User: What is the target, and where does the binder sit?

Model: It is CheW, a chemotaxis protein from a Planctomycetota bacterium. A nanobody covers a largely hydrophobic patch of loops and strands, with charged residues nearby. All structures and outcomes here are computed predictions of the interface, not measurements.

User: Here are the sequences, each numbered sequentially.

Target: MTETTSRICTFRVNGLLLGLKVSDVQEVVKSQHITPVPLAPPIVLGLVNLRGLVLPAVNLKWRIGLQSTENDCGIHVVLRHGTELISLPVDSIEDVVTLDNHRRANPPENLHLSLRDACAAAWDLGNQLLLELDPERLIRQRDSENT

Starting nanobody: QVQLVESGGGLVQAGDSLRLSCAASGRTFSNDIDGWFRQALGKEREFVAVISRRDGSTYYTDSVKGRFTISRDNAKNTVYLQMNSLKPEDTAVYYCARLSFSTGSGGYYYPIHLYWGQGTQVTVSS

The predicted pose of the binder on its target:
Amino acid sequence: MTETTSRICTFRVNGLLLGLKVSDVQEVVKSQHITPVPLAPPIVLGLVNLRGLVLPAVNLKWRIGLQSTENDCGIHVVLRHGTELISLPVDSIEDVVTLDNHRRANPPENLHLSLRDACAAAWDLGNQLLLELDPERLIRQRDSENT
Amino acid sequence: QVQLVESGGGLVQAGDSLRLSCAASGRTFSNDIDGWFRQALGKEREFVAVISRRDGSTYYTDSVKGRFTISRDNAKNTVYLQMNSLKPEDTAVYYCARLSFSTGSGGYYYPIHLYWGQGTQVTVSS
């Protein structure tokens, strides 16, 4: 019953429709400012202050193989990962959708390697494709398997 | 897990020097970034100085460049901030921080962790 559908928080990055399971999302915040951290690896944009809690902002565009642009303020999806919170800047937030799990498919083989590596699944919405991101792959390296 | 403990804060007069220490416990990784941030009353926490564990590179905010020096003693797992020629505008709670990247072979990033100390007060009177 709980395994027959998935609830996906959806958002756009460079026109791509992406999503995360609602259970992995802490919240969505608007107009979030990023404080830079010089010398940090490219995966890190900087730090964000969420009501006194300081957490890292991940360079989502860089992670999935897109051209990164400077963005000091914008919409963030706050990802819950274990005991940590990670902020993900996105271009726009879309609806939460409920999808039938039997329609869940593998990510297309022809995606950019970095994007495909970060995906858990793909969902055909009829008029567009939704790419579901894998929180583990998004911020962690897989052992010897490289796509 | 990493614990960070600051020490060395206090009340001093303008022109004085202080040395802050940040003793760390727990694991370290080759791409870790250690640093000092500060928060003045009524302001957001701001970057002061960082040092890369990978190559020892340092970077300073403009207002402290030439006056503050960040350094690290790997044997003691301790990061220092030498603060010279202190000014009243340097008054703040100083936090040490570690942005940790648990990396394996192959160079891909593992989970990102941000650790903070509890802070030490530095007050500079005119």

Each trial modifies the best design so far, the parent sequence. Swapped residues are the binder's, and those they touch are the target's.

Categorise the predicted effect of p.Ile33Gln, p.Tyr108Leu, p.Tyr109Asn and p.His113Lys together: affinity-enhancing, reducing or neutral. Ile33 in CDR1 contacts Leu39 and Ala40. In CDR3, Tyr108 grazes Gln141, Tyr109 meets Pro41, Ile43, Trp62 and the Gln141 backbone, and His113 hydrogen-bonds to Glu84.

Model: Predicted affinity-reducing, so the parent sequence stays. Lys113 gains a Glu84 salt bridge and Leu108 sits free. Gln33 and Asn109 make hydrogen bonds but abandon their hydrophobic partners, plausibly a poor trade.

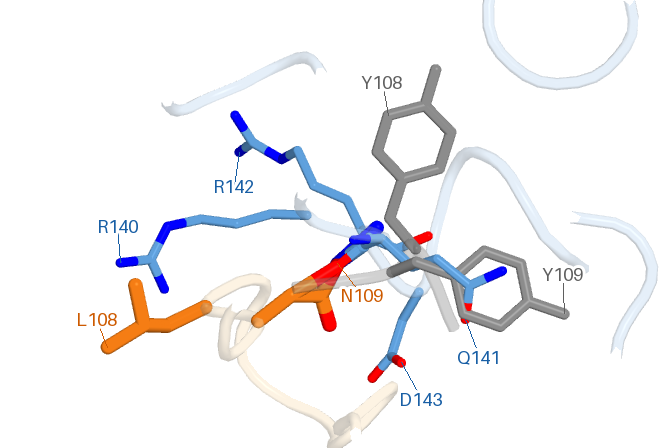
Swaps p.Tyr109Asn and p.Tyr108Leu near target Arg140 to Asp143, with the old binder overlaid on the new pose: old side chains gray, new orange, target blue. Each close-up shows one of several predicted models, with close polar atoms joined by dashes; the text follows the consensus of the predictions, so the two can differ.

User: Thinking about p.Ser52Tyr, p.Ser57Leu, p.Phe101Val and p.Ser105Thr. In CDR2, Ser52 grazes Leu39 and Ser57 rests on it. In CDR3, Phe101 covers Pro41 and Val44, while Ser105 is free. Worth it?

Model: Probably not; binding is predicted to fall sharply. No reliable pose emerges, so contacts cannot explain why.

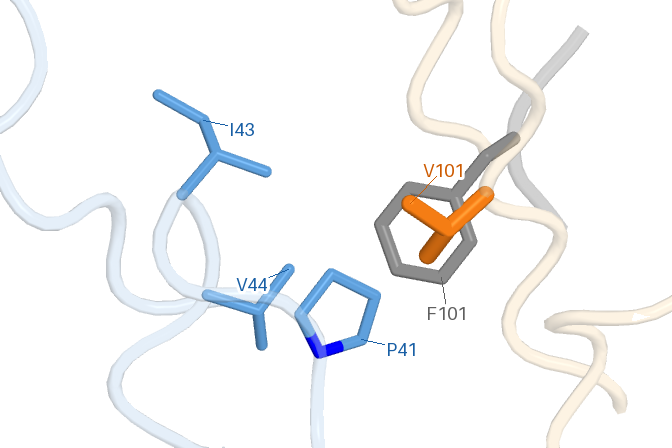
Swap p.Phe101Val beside target Pro41, Ile43 and Val44.

User: What's the predicted binding verdict on p.Ile33Tyr alone, at the Leu39 and Ala40 contact?

Model: Unfavorable: much weaker predicted binding. Tyr33 keeps both partners and adds Pro41 and a hydrogen bond to the Leu39 backbone, but binder Val50 loses target Pro38. The ring may fit this loop poorly despite touching more of it.

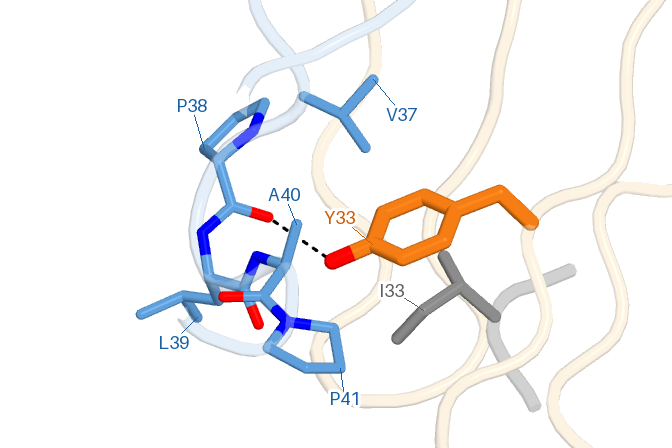
Swap p.Ile33Tyr along target Val37 to Pro41.

User: Is the target predicted to be bound less tightly after p.Ser57Trp, where serine rests on Leu39?

Model: Yes, less tightly in the prediction. Tryptophan only brushes Leu39, so its bulk apparently finds no useful surface.

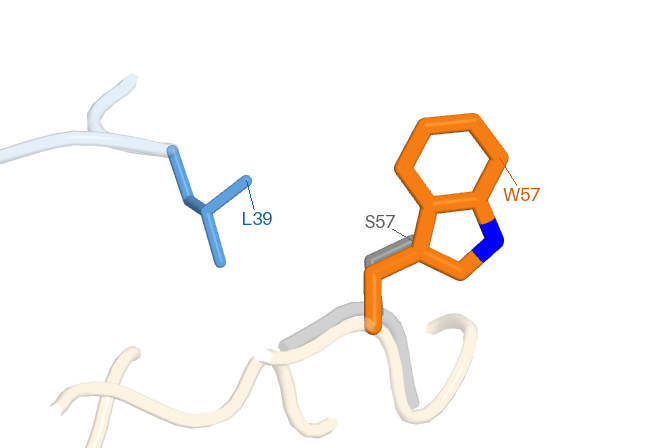
Swap p.Ser57Trp near target Leu39.

User: Are p.Tyr110Phe, p.Pro111Ile and p.Leu114Thr in CDR3 expected to strengthen binding? Tyr110 skims Ile139, Arg140, Gln141 and Asp143. Pro111 contacts Arg140, and Leu114 covers Leu47, Val54, Leu55 and Pro56.

Model: No, they are predicted to weaken it. Phe110 settles on Gln141, but Ile111 has no stable partner and Thr114 merely grazes Leu47 and Pro56. Lost hydrophobic cover may be the cost.

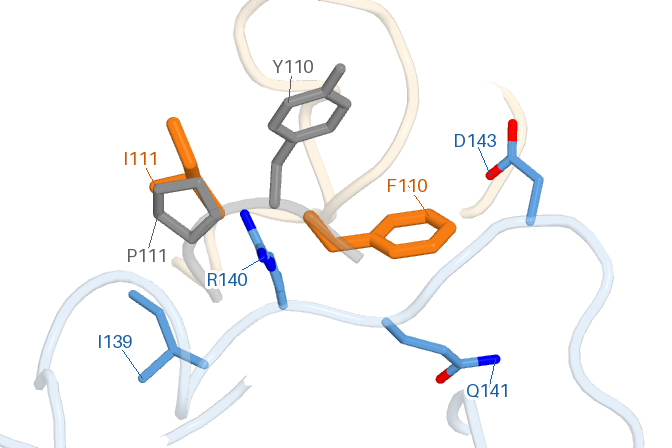
Swaps p.Tyr110Phe and p.Pro111Ile near target Ile139, Arg140 and Gln141.

User: Do p.Ile33Ala, p.Thr58Glu, p.Tyr110Arg and p.Ile112Arg make the modelled binder stickier? Ile33 holds Leu39 and Ala40, Thr58 brushes Leu39, Tyr110 skims the Arg140 region, and Ile112 contacts Ile43, Val44 and Pro56.

Model: No, far less sticky by prediction, without a dependable pose. Putting charge against hydrophobic residues is one possible cause.

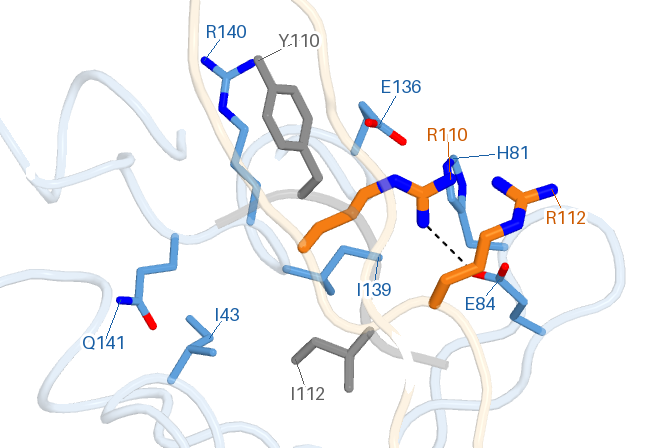
Swaps p.Tyr110Arg and p.Ile112Arg near target Ile43, Glu84 and Arg140.

User: Categorise p.Phe101Met, p.Gly106Pro, p.Tyr109His and p.Tyr110Ile. Phe101 and Tyr109 both meet Pro41, Gly106 is free, and Tyr110 lightly touches the Arg140 region.

Model: Predicted affinity-reducing. Met101 disengages, His109 moves to Arg140, Pro106 brushes Asp143 and Ile110 brushes Arg140. Uncovering Pro41 may be what hurts.

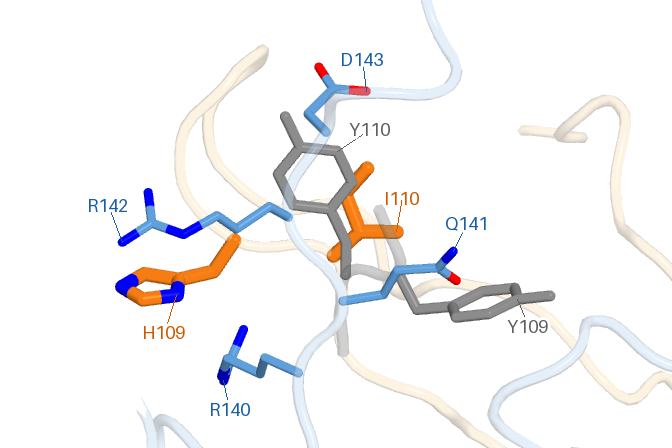
Swaps p.Tyr109His and p.Tyr110Ile near target Arg140 to Asp143, with the old binder overlaid on the new pose.

User: Thinking about p.Asn31Tyr, p.Val50Trp, p.Tyr108Phe and p.Tyr109Ile. Asn31 in CDR1 is free, Val50 in CDR2 contacts Pro38 and Leu39, Tyr108 grazes Gln141, and Tyr109 holds Pro41, Ile43, Trp62 and Gln141. Worth it?

Model: Probably, yes. A gain is predicted, and this becomes the parent sequence. The pose shifts. Tyr31 meets Pro41 and hydrogen-bonds to Asp143. Trp50 reaches Val37, Leu47 and the Pro36 backbone. Phe108 lies along Arg140 to Arg142, while Ile109 keeps Pro41 and the Gln141 backbone bond and adds Asp143.

Binder Gly107 also pairs backbones with Asp143, and binder Arg54 forms a salt bridge with Glu145. Gripping both the hydrophobic loop and the target's C-terminal tail probably helps, though no single swap can take credit.

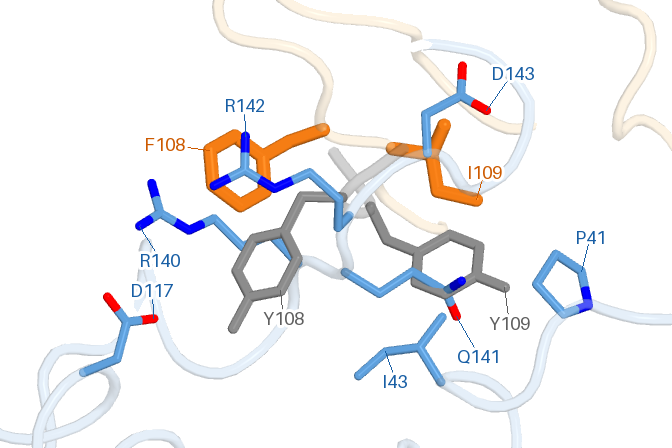
Swaps p.Tyr109Ile and p.Tyr108Phe beside target Pro41 and Arg140 to Asp143.

User: What's the verdict on p.His113Lys alone? Histidine hydrogen-bonds to Glu84.

Model: Favorable: stronger predicted binding, so it joins the parent sequence. Lysine forms a salt bridge with Glu84, and its dependable positive charge probably suits that carboxylate better. The first trial's other swaps may have masked this benefit.

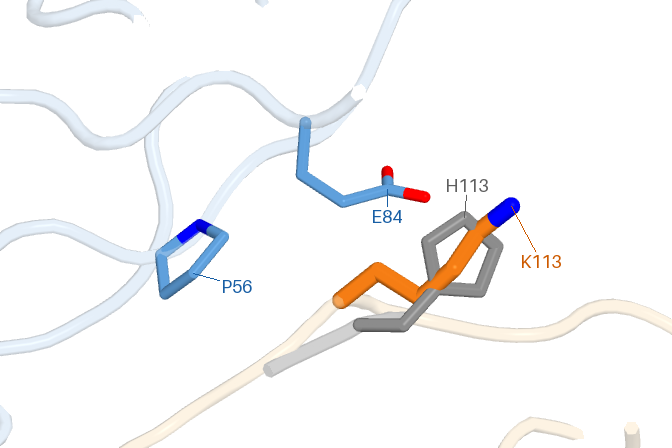
Swap p.His113Lys near target Glu84 and Pro56.

User: Is the target expected to be bound less tightly after p.Leu114Phe? Leucine now contacts Leu47 and Val54.

Model: Yes, less tightly in the model, so Leu114 stays. Phenylalanine keeps both partners, leaving the drop unexplained by contacts.

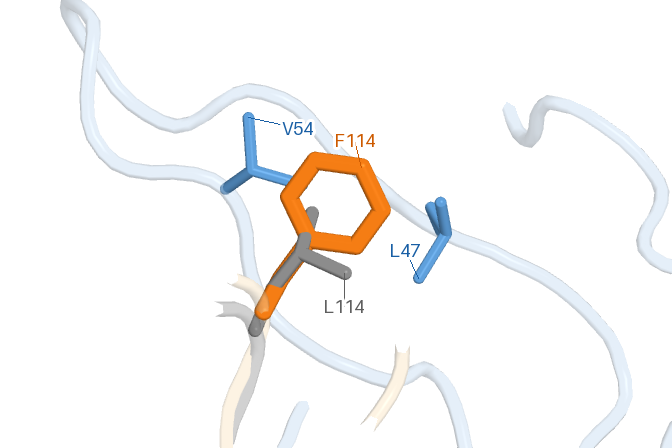
Swap p.Leu114Phe against target Leu47 and Val54.

User: Are p.Ile33Val, p.Ser52Thr and p.Tyr110Ser predicted to strengthen binding? Ile33 and Ser52 both contact Leu39, and Tyr110 now rests on His81, Ile139 and Arg140.

Model: No, weaker binding is expected. Thr52 keeps Leu39, but Val33 moves to Val37 and Ser110 loses His81. Binder Trp50 and Tyr59 also leave Leu39, so thinner packing there may contribute.

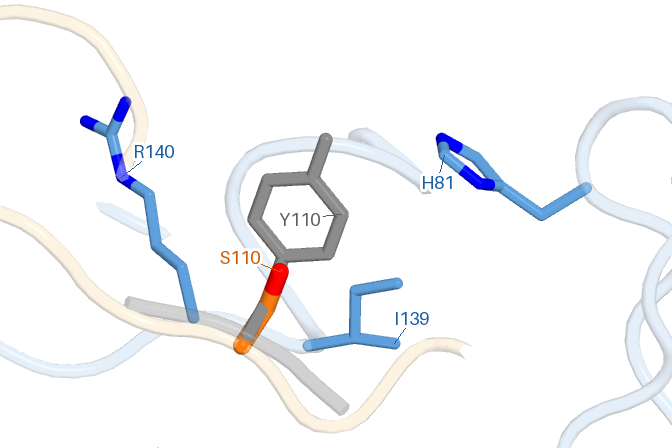
Swap p.Tyr110Ser near target His81, Ile139 and Arg140.

User: Do p.Gly107Ser, p.Phe108Pro, p.Tyr110Ser and p.Pro111Gly make the modelled binder stickier? Gly107 bonds to Asp143, Phe108 and Tyr110 flank Arg140, and Pro111 now contacts Val44 and Pro56.

Model: No, much less sticky in the prediction. Ser107 bonds to the Gln141 backbone instead, Pro108 keeps only Gln141, Ser110 only Arg140, and Gly111 just brushes Ile139. Removing both aromatic rings and changing backbone flexibility probably undermines CDR3's fit.

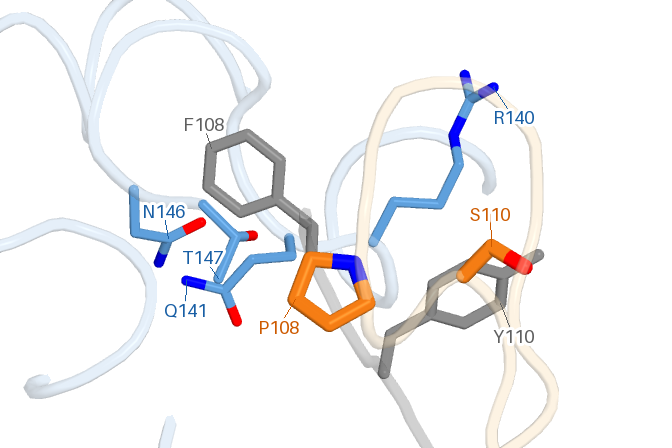
Swaps p.Phe108Pro and p.Tyr110Ser near target Arg140 and Gln141, with the old binder overlaid on the new pose.

User: Categorise p.Ile33Met, where isoleucine contacts Leu39 and Ala40.

Model: Predicted affinity-reducing. Methionine retains both, though binder Trp50 loses Leu39 as binder Ser57 gains it. Isoleucine's exact shape seems to matter beyond being hydrophobic.

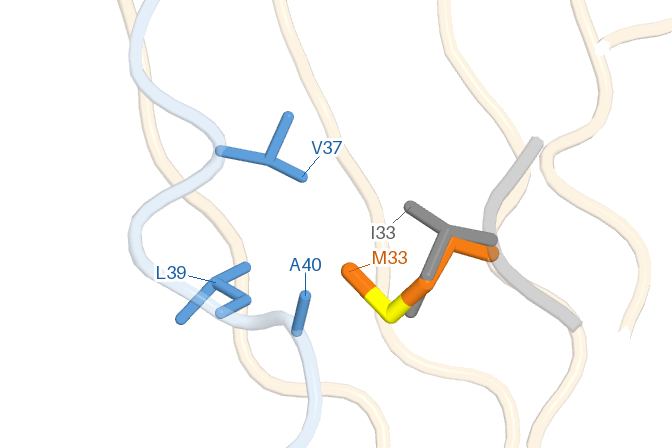
Swap p.Ile33Met beside target Val37, Leu39 and Ala40.

User: Thinking about p.Arg54Ile, p.Phe101Leu and p.Tyr110Met. Arg54 in CDR2 touches Glu145, Phe101 covers Pro41 and Val44, and Tyr110 contacts His81, Ile139 and Arg140. Worth it?

Model: Probably not; a steep fall is predicted, and the pose shifts. Ile54 disengages, Leu101 keeps only Pro41 and Met110 only Ile139. Binder Tyr31 also loses its Asp143 bond. These losses probably add up.

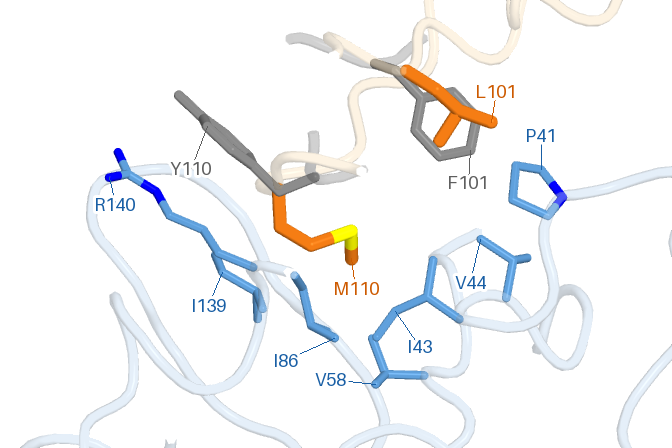
Swaps p.Tyr110Met and p.Phe101Leu near target Pro41, Val44, Ile139 and Arg140.

User: What's the verdict on p.Phe101Met alone, at Pro41 and Val44?

Model: Unfavorable: weaker predicted binding. Methionine touches Ala40 and Pro41 but misses Val44, and binder Tyr110 loses His81 and Ile139. A broad, rigid ring apparently spans this patch better.

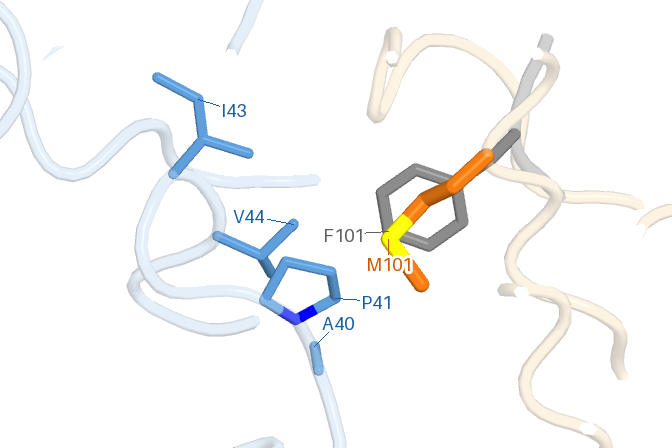
Swap p.Phe101Met near target Ala40, Pro41 and Val44.

User: Is the target predicted to be bound less tightly after p.Ser57Gly, p.Ile109Val and p.Lys113Tyr? Ser57 grazes Leu39, Ile109 holds Pro41, Gln141 and Asp143, and Lys113 pairs with Glu84.

Model: Yes, far less tightly by prediction. Gly57 still grazes Leu39, but Val109 only skims Arg140 and Gln141, and Tyr113 cannot form the salt bridge. Losing both anchors is the likely cause.

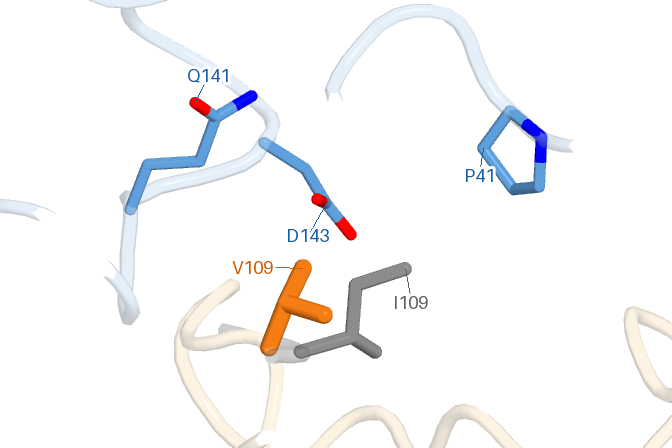
Swap p.Ile109Val near target Pro41, Gln141 and Asp143.

User: Are p.Tyr31Asp, p.Tyr59Pro, p.Leu99Gly and p.Pro111Leu expected to strengthen binding? Tyr31 meets Pro41 and Asp143, Tyr59 covers Pro38 and Leu39, Leu99 touches Leu47, and Pro111 contacts Val44 and Pro56.

Model: No, they are predicted to weaken it greatly, and no credible pose results. Asp31 could repel Asp143, and proline could distort CDR2, but both ideas are conjecture.

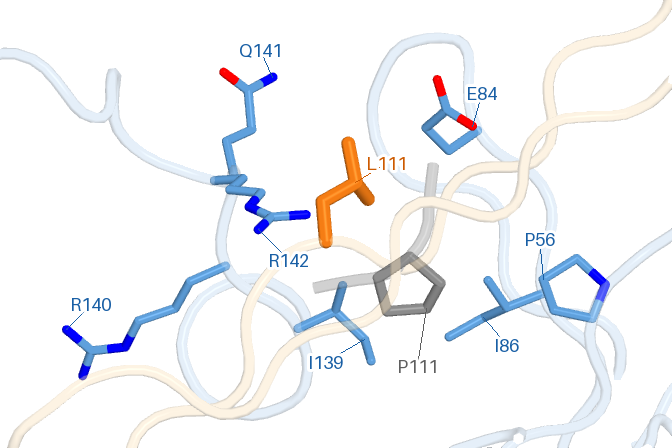
Swap p.Pro111Leu near target Pro56, Ile86 and Ile139.

User: Do p.Ser30Arg, p.Arg53Leu and p.Ile112Val make the modelled binder stickier? Ser30 in CDR1 and Arg53 in CDR2 are free, while Ile112 now only brushes Pro56, Glu84 and Ile86.

Model: Yes, stickier in the prediction, and all three are kept. Arg30 forms a salt bridge with Asp143, Leu53 stays free, and Val112 brushes the same residues. The charge pair is the likeliest explanation, though it is not tested alone.

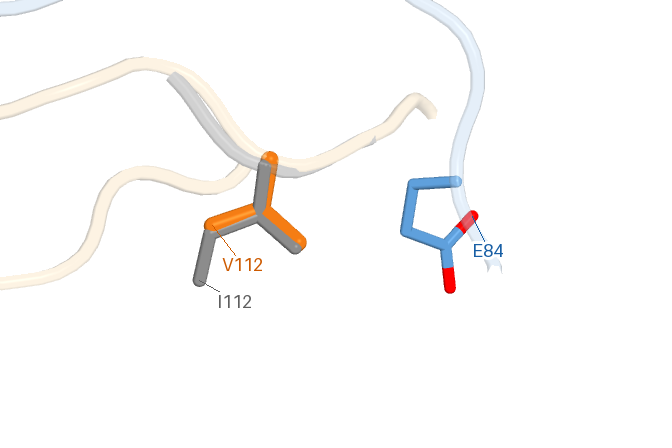
Swap p.Ile112Val near target Glu84.

User: Which design is best overall?

Model: That last one, with a confident modelled interface and far better predicted binding than the start. It carries p.Ser30Arg, p.Asn31Tyr, p.Val50Trp, p.Arg53Leu, p.Tyr108Phe, p.Tyr109Ile, p.Ile112Val and p.His113Lys.

Final nanobody: QVQLVESGGGLVQAGDSLRLSCAASGRTFRYDIDGWFRQALGKEREFVAWISLRDGSTYYTDSVKGRFTISRDNAKNTVYLQMNSLKPEDTAVYYCARLSFSTGSGGFIYPVKLYWGQGTQVTVSS

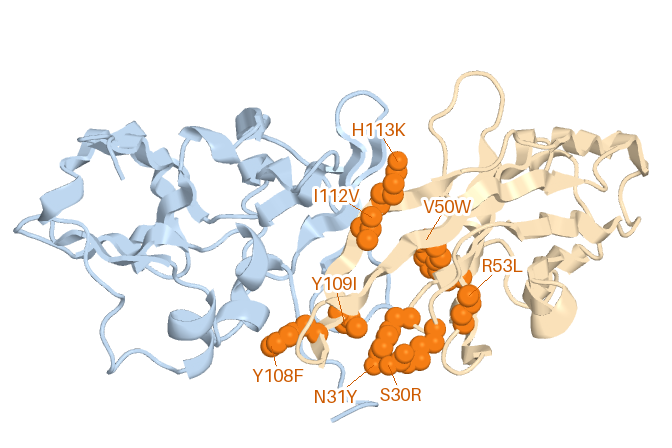
The final complex, with the target pale blue, the binder pale orange and side chains changed from the start as orange spheres.

User: So what does this target want from a binder?

Model: The predictions favor well-fitted hydrophobic side chains over target Val37 to Val44: binder Ile33, Trp50, Tyr59, Phe101 and Ile109, with Leu114 on nearby target Val54. Along the target's tail, they favor aromatics at binder 31, 108 and 110, plus backbone hydrogen bonds from Gly107 and Ile109. Positive charges suit the acidic edges, with binder Lys113 at Glu84 and probably Arg30 at Asp143.

Single swaps give the clearest evidence, supporting Lys113, Ile33, Phe101 and Leu114; most other preferences rest on grouped changes. The predictions argue against extra bulk at binder 33, 57 or 114, and against giving up the packing on target Leu39 and Pro41.